Designing a minibinder against a Clostridium PqqD family protein

A lone tyrosine stands out among the strands of this binding site, which also takes in loops and a helical surface rich in acidic side chains. It belongs to our target, a PqqD family protein from Clostridium. Every structure and outcome here is computed, with no affinity measurement behind it.

Target sequence: MNLCVNESIIWYQNDDEIIITGIDDEKLFKLNPISSEIFTLIIADDNYDTIIDKLCLKYGKNNKDIIINDVNEFIDDMKLLKVFKE

Starting binder sequence: QETIDEIIERRMGELPPSNAKLLKKLPKKEQNKVLKRVSEMIDEGASPEEIRQYQIDAVEAYLAAQNQ

Structure prediction before any mutation:
């Protein structure tokens, strides 16, 4: 997907959980389960359509519009938090 | 409309304190080791002070080893 994590961000994956710091230099965060799953797919460098397909396979193709909206919102959120580069 | 704090609250939960600037002194593999241990310490009920001190100690030990 050509999304890059900012160099100021440190993250670690423990099983299905993403632990992240660098949004606030003194705070550590754990992404919620859905956000962790989307983040994991993005950093695996899957293309956008593949990410949507994988999530639809897991959560049902009838939820495709909801999934697309959440993935797009997640990406925008991570850019606003400066976790992802613009 | 939505603030940075509101986005954080929607997407993530806060854990005991970290020091991102300090951890940036480590290469990625060492950052992963430190955060893995921090995660274990949180699960074991370590205090925020213990977790912060571990990170300081781990980074200082790595840097000292690199300067020998």
């Amino acid at each position: 997907m050509n999304l890059c994590v900012n160099e100021s961000i440190i993250w670690y994956q423990n099983d299905d959980e993403i632990i992240i710091t660098g949004i606030d230099d003194e705070k550590l965060f754990k992404l919620n389960p859905i956000s962790s799953e989307i983040f994991t797919l993005i950093i695996a460098d899957d293309n956008y359509d593949t990410i949507i397909d994988k999530l639809c396979l897991k959560y049902g193709k009838n939820n495709k519009d909801i999934i697309i909206n959440d993935v797009n919102e997640f990406i925008d959120d991570m850019k606003l938090l400066k976790v992802f580069k613009e | 409309q939505e603030t940075i704090d509101e986005i954080i609250e929607r997407r993530m939960g806060e854990l005991p304190p970290s020091n991102a600037k300090l951890l940036k002194k480590l290469p990625k593999k060492e950052q992963n080791k430190v955060l893995k241990r921090v995660s274990e310490m949180i699960d074991e009920g370590a205090s925020p002070e213990e977790i912060r001190q571990y990170q300081i100690d781990a980074v200082e030990a790595y840097l000292a080893a690199q300067n020998q």

The 68-residue binder lays its first helix against the target's helical surface, pairs a short strand with target Leu28 to Lys30, and brings its second and third helices around target Ile10 and Tyr12.

What happens if we change Asn32 to Gln in the binder's third helix?

Prediction: The replacement is predicted to boost binding. Asparagine rests against target Tyr12, whereas the longer glutamine hydrogen-bonds to the backbone of target Trp11. Binder Lys28 moves its bond from that backbone to target Ile9, and binder Leu35 gains contact with target Ile10 and Trp11, so the benefit may come from the whole helix settling. This mutant becomes the running best.

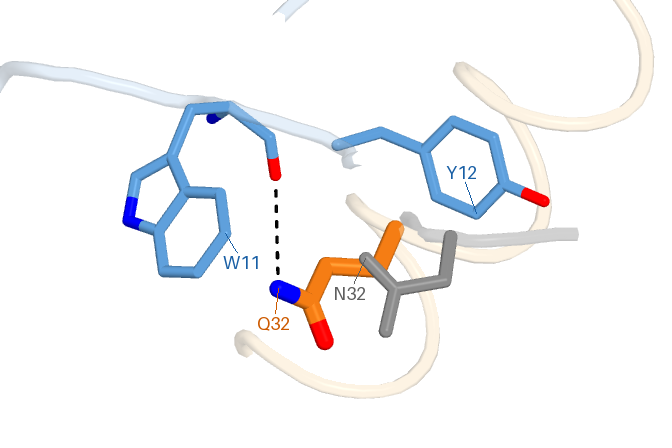
Asn32 to Gln, with the old side chain gray, the new one orange, and target Trp11 and Tyr12 blue. Each close-up shows one of several predicted models, with close polar atoms joined by dashes; the discussion ignores those that don't recur across predictions.

How does Ile7 to Leu fare in the binder's first helix?

Prediction: This mutant is predicted to bind worse. Leucine still touches target Leu80 and Leu81 but leaves Asp77, and binder Arg11 loses its hydrogen bond to target Ser35. Isoleucine's branching probably fits this surface better, and it stays.

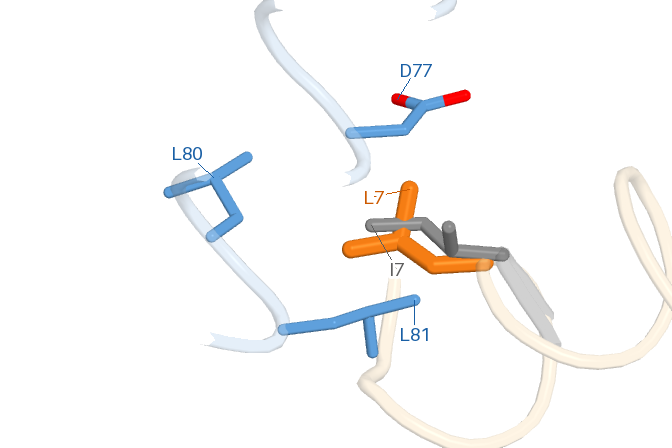
Ile7 to Leu beside target Asp77, Leu80 and Leu81.

And the reverse exchange, Leu15 to Ile, in the binder's strand?

Prediction: It is expected to hurt badly. Leucine lies against target Ile19, Leu28, Phe29 and Lys30 and pairs its backbone with Leu28. Branching nearer the backbone might spoil that fit, but the mutant cannot be placed reliably, so its contacts are unknown. Leucine stays.

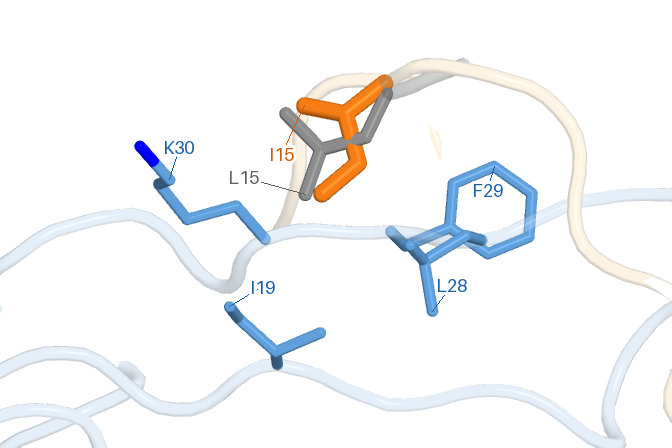
Leu15 to Ile with target Ile19, Leu28, Phe29 and Lys30.

What would you expect from Lys36 to Trp in the binder's third helix?

Prediction: Tryptophan is predicted to diminish binding sharply, and is dropped. Like lysine, it leans on target Tyr12, and it even adds a hydrogen bond to that residue. The contacts do not explain the loss.

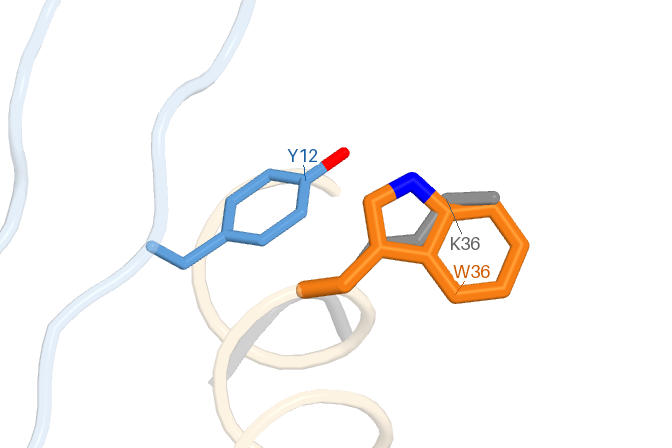
Lys36 to Trp next to target Tyr12.

What does Pro16 to Ser do in the binder's strand?

Prediction: The mutant is predicted to bind far better and becomes the running best. Proline only grazes target Leu28, while serine forms a backbone hydrogen bond with it. Proline lacks an amide hydrogen, so supplying one plausibly extends the strand pairing. Binder Glu14 also gains a salt bridge to target Lys27, and binder Ile8 reaches target Ile23.

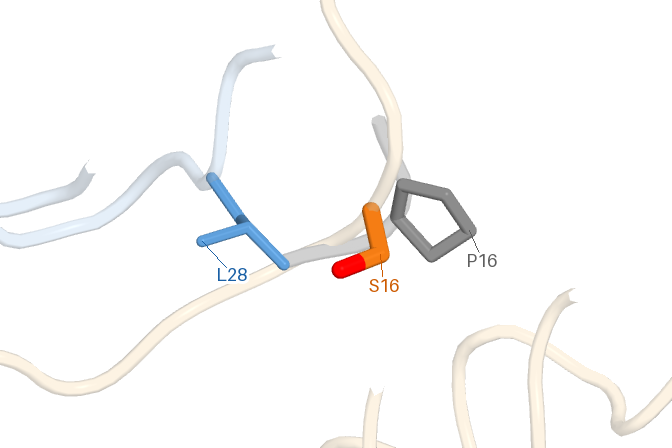
Pro16 to Ser alongside target Leu28.

Back in the binder's third helix, what follows from Leu35 to Ala?

Prediction: Alanine is expected to hurt greatly. Leucine spans target Ile10, Trp11, Tyr12, Ile19 and Leu28, but alanine reaches only Tyr12. A methyl group probably leaves this largely hydrophobic patch poorly covered, so we keep leucine.

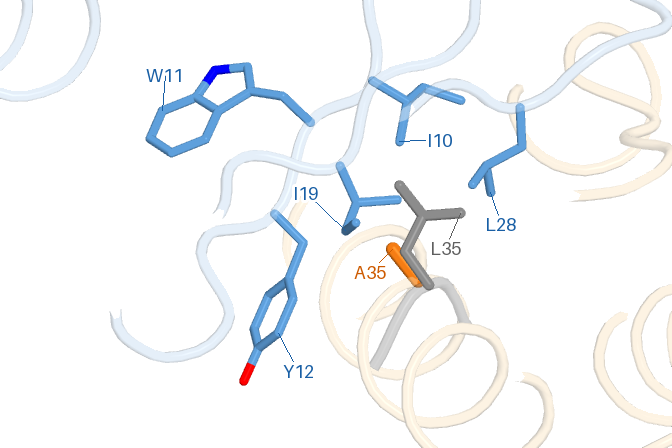
Leu35 to Ala among target Ile10, Trp11, Tyr12, Ile19 and Leu28.

What if the binder's strand takes an aromatic ring, Ser16 to Phe?

Prediction: Binding is expected to stay about the same. The backbone bond to target Leu28 survives, and the ring adds packing against target Leu28 and Lys30, while binder Ile8 and Met12 lose touch with target Ile23. With no net gain, serine remains.

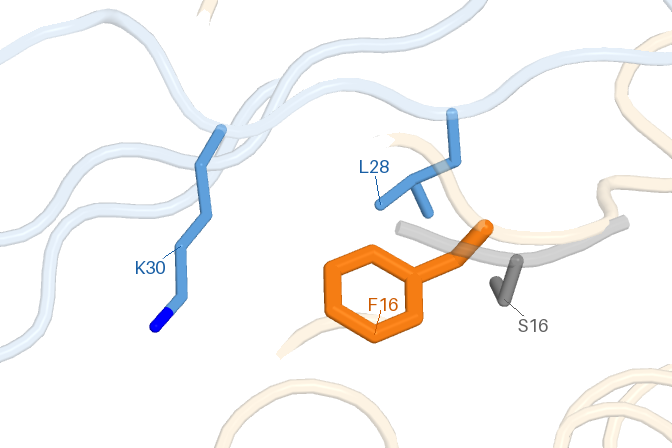
Ser16 to Phe near target Leu28 and Lys30.

How about Ser18 to Glu, in the loop after the binder's strand?

Prediction: This mutant is predicted to bind far worse and is set aside. Glutamate keeps contact with target Lys27 and Leu28 but loses serine's hydrogen bond to target Thr21 and its backbone pairing with Glu26. A long, negative side chain may be ill suited to this spot beside an acidic target loop.

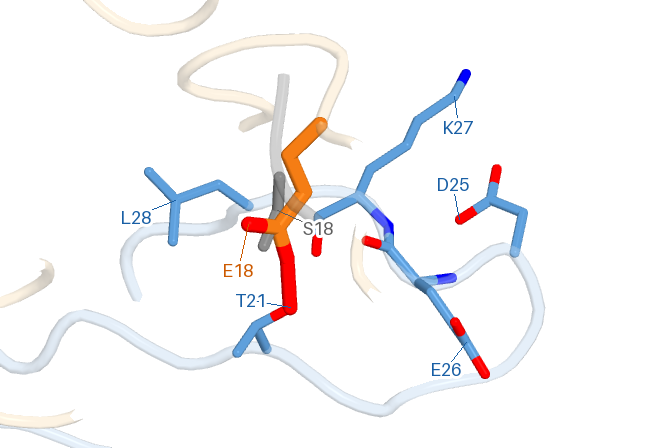
Ser18 to Glu with target Thr21, Asp25, Glu26, Lys27 and Leu28.

Where does Ala20 to Pro leave us, early in the binder's second helix?

Prediction: Computed binding hardly moves, and alanine stays. Proline gives up the backbone bond to target Asp25, keeps its packing there and on Thr21, and adds Gly22. Together with a new salt bridge from binder Lys21 to target Asp25, this may offset the lost bond and salt bridges lost nearby.

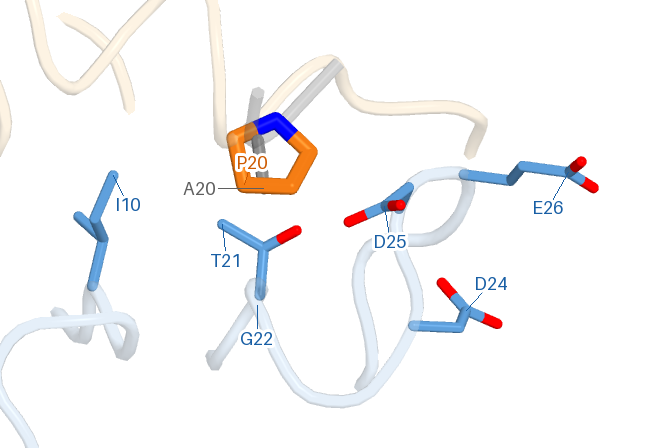
Ala20 to Pro near target Thr21, Gly22 and Asp25.

What comes of Arg11 to Trp in the binder's first helix?

Prediction: The mutant is predicted to bind about as well as the running best. Arginine's salt bridges to target Asp70, Glu73 and Asp77 disappear. Tryptophan, however, retains contact with target Phe74 and Met78, also covers Ser35, Glu73 and Asp77, and hydrogen-bonds to Asp77. Broader packing apparently substitutes for charge. Arginine is retained.

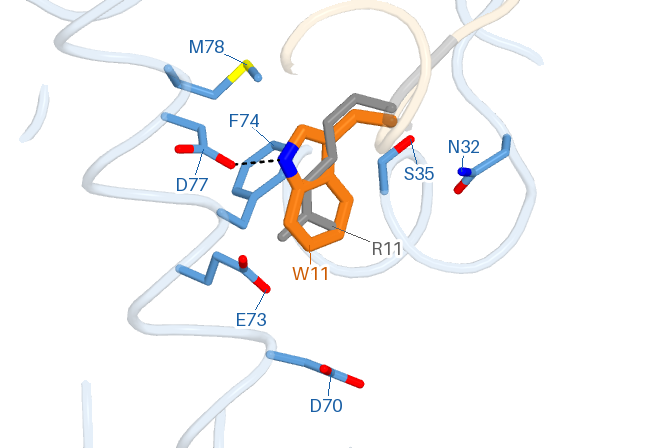
Arg11 to Trp facing target Ser35, Asp70, Glu73, Phe74, Asp77 and Met78.

Returning to the binder's strand, how does Ser16 to Tyr compare?

Prediction: It is expected neither to help nor to hurt, so serine stays. Tyrosine keeps the backbone bond to target Leu28 and rests against that residue. Serine, phenylalanine and tyrosine fare alike, suggesting that the backbone matters more here than the side chain.

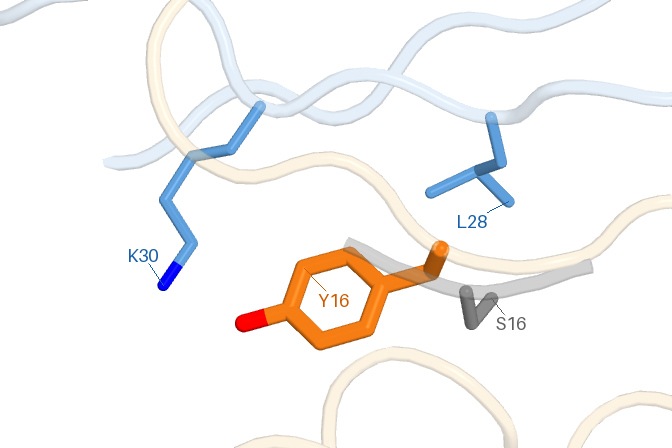
Ser16 to Tyr beside target Leu28 and Lys30.

What is your guess for Ser39 to Pro in the binder's third helix?

Prediction: Predicted binding is essentially unchanged. Serine skims target Asn14 and Ile19, while proline sits against Ile19, and binder Val38 meets target Leu28. Binder Gln32 loses its bond to target Trp11, so gains and losses may cancel. The replacement is not kept.

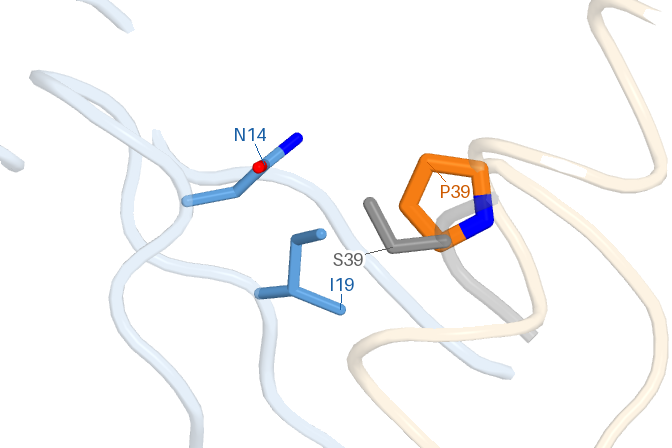
Ser39 to Pro with target Asn14 and Ile19.

What happens with Arg11 to Gly in the binder's first helix?

Prediction: Glycine is predicted to diminish binding, and arginine stays. Backbone pairing with target Asn32 persists, but the salt bridges go, as does the packing against target Phe74 and Met78. Since tryptophan is tolerated, the likely problem is losing charge and bulk together.

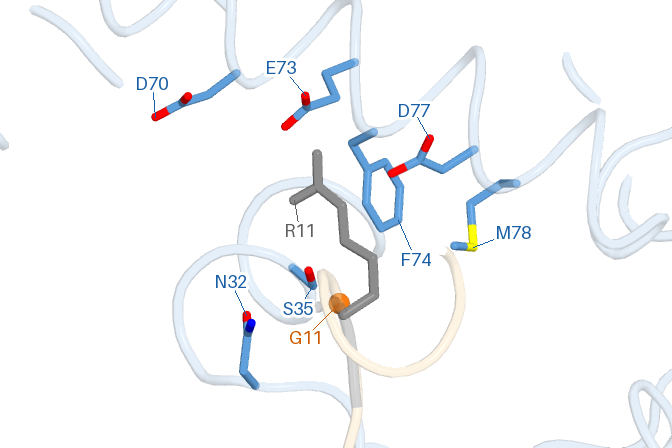
Arg11 to Gly opposite target Asn32, Asp70, Glu73, Phe74, Asp77 and Met78.

How does the binder's strand respond to Gly13 to Glu?

Prediction: Little change in binding is expected. Either residue pairs its backbone with target Lys30, and glutamate adds no salt bridge to that lysine. Glycine carries on.

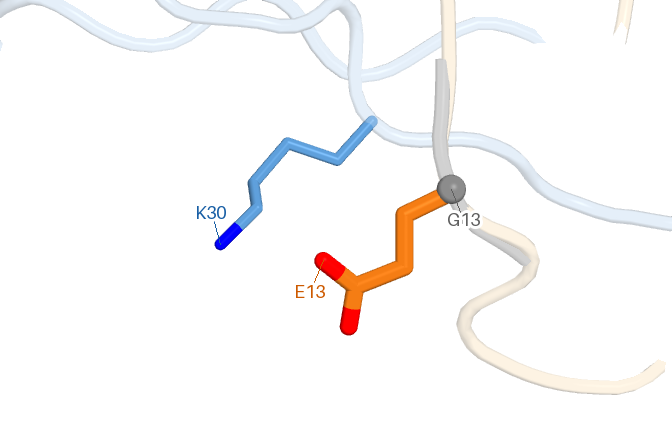
Gly13 to Glu next to target Lys30.

Farther along the binder's third helix, what about Asp43 to Leu?

Prediction: Modelled binding stays about level. Aspartate only brushes target Asn14, and leucine finds no lasting partner, so the position probably lies outside the working interface. We keep aspartate.

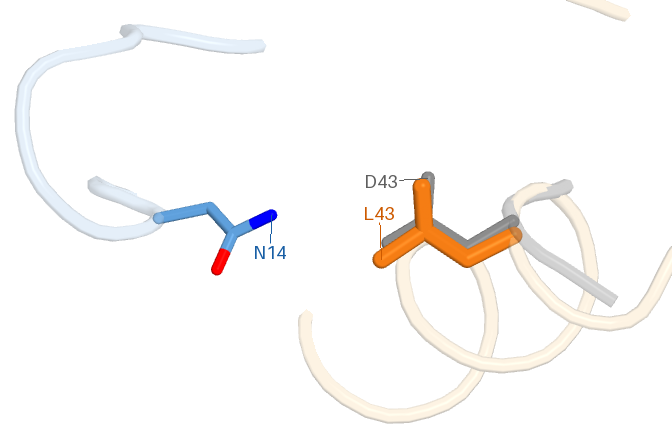
Asp43 to Leu with target Asn14.

What does Lys21 to Ala do in the binder's second helix?

Prediction: This mutant is predicted to bind much as before and is not adopted. Both side chains scarcely reach target Asp25. Binder Gln32 loses its bond to target Trp11 here too, which cautions against crediting that bond alone for glutamine's benefit.

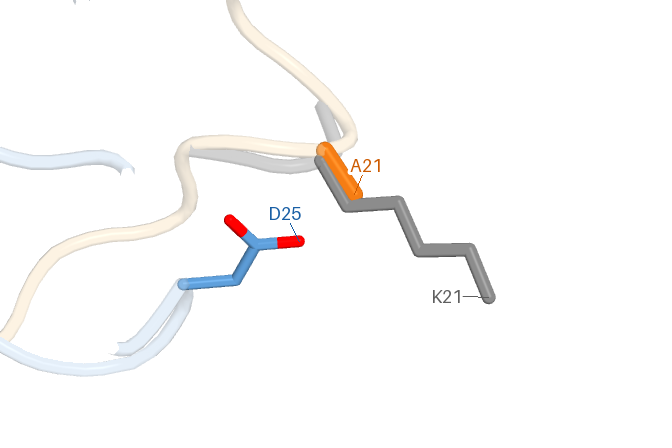
Lys21 to Ala near target Asp25.

The best design overall carries Asn32 to Gln and Pro16 to Ser. It is predicted to bind far better than the start, with a confidently modelled interface.

Final binder sequence: QETIDEIIERRMGELSPSNAKLLKKLPKKEQQKVLKRVSEMIDEGASPEEIRQYQIDAVEAYLAAQNQ

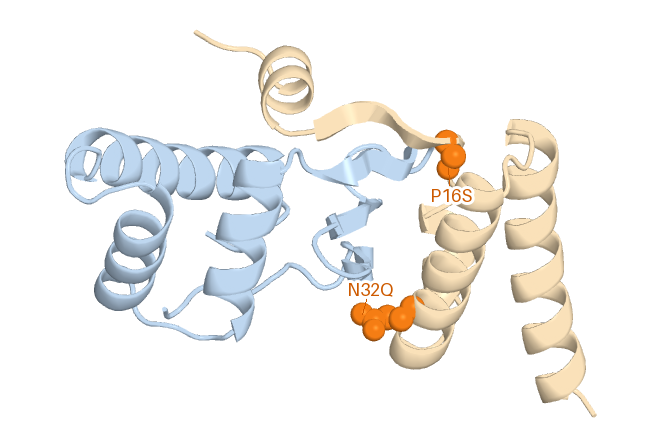
The final complex, with the target pale blue, the binder pale orange, and binder Ser16 and Gln32 as orange spheres.

So what does this target want from a binder? The predictions favor a strand that pairs with target Leu28 and Lys30, with leucine at binder position 15 and a backbone amide hydrogen at 16, where small and aromatic side chains both serve. They favor a small hydrogen-bonding serine at binder position 18, glutamine at 32, and leucine at 35 to cover the hydrophobic patch. Against the target's helical surface, they prefer isoleucine at binder position 7 and a large side chain at 11, either arginine for salt bridges and packing or tryptophan for broader packing.

In the binder, the predictions argue against proline at 16, glutamate at 18, tryptophan in place of Lys36, stripping the side chain at 11 or 35, and treating leucine and isoleucine as interchangeable at 7 or 15.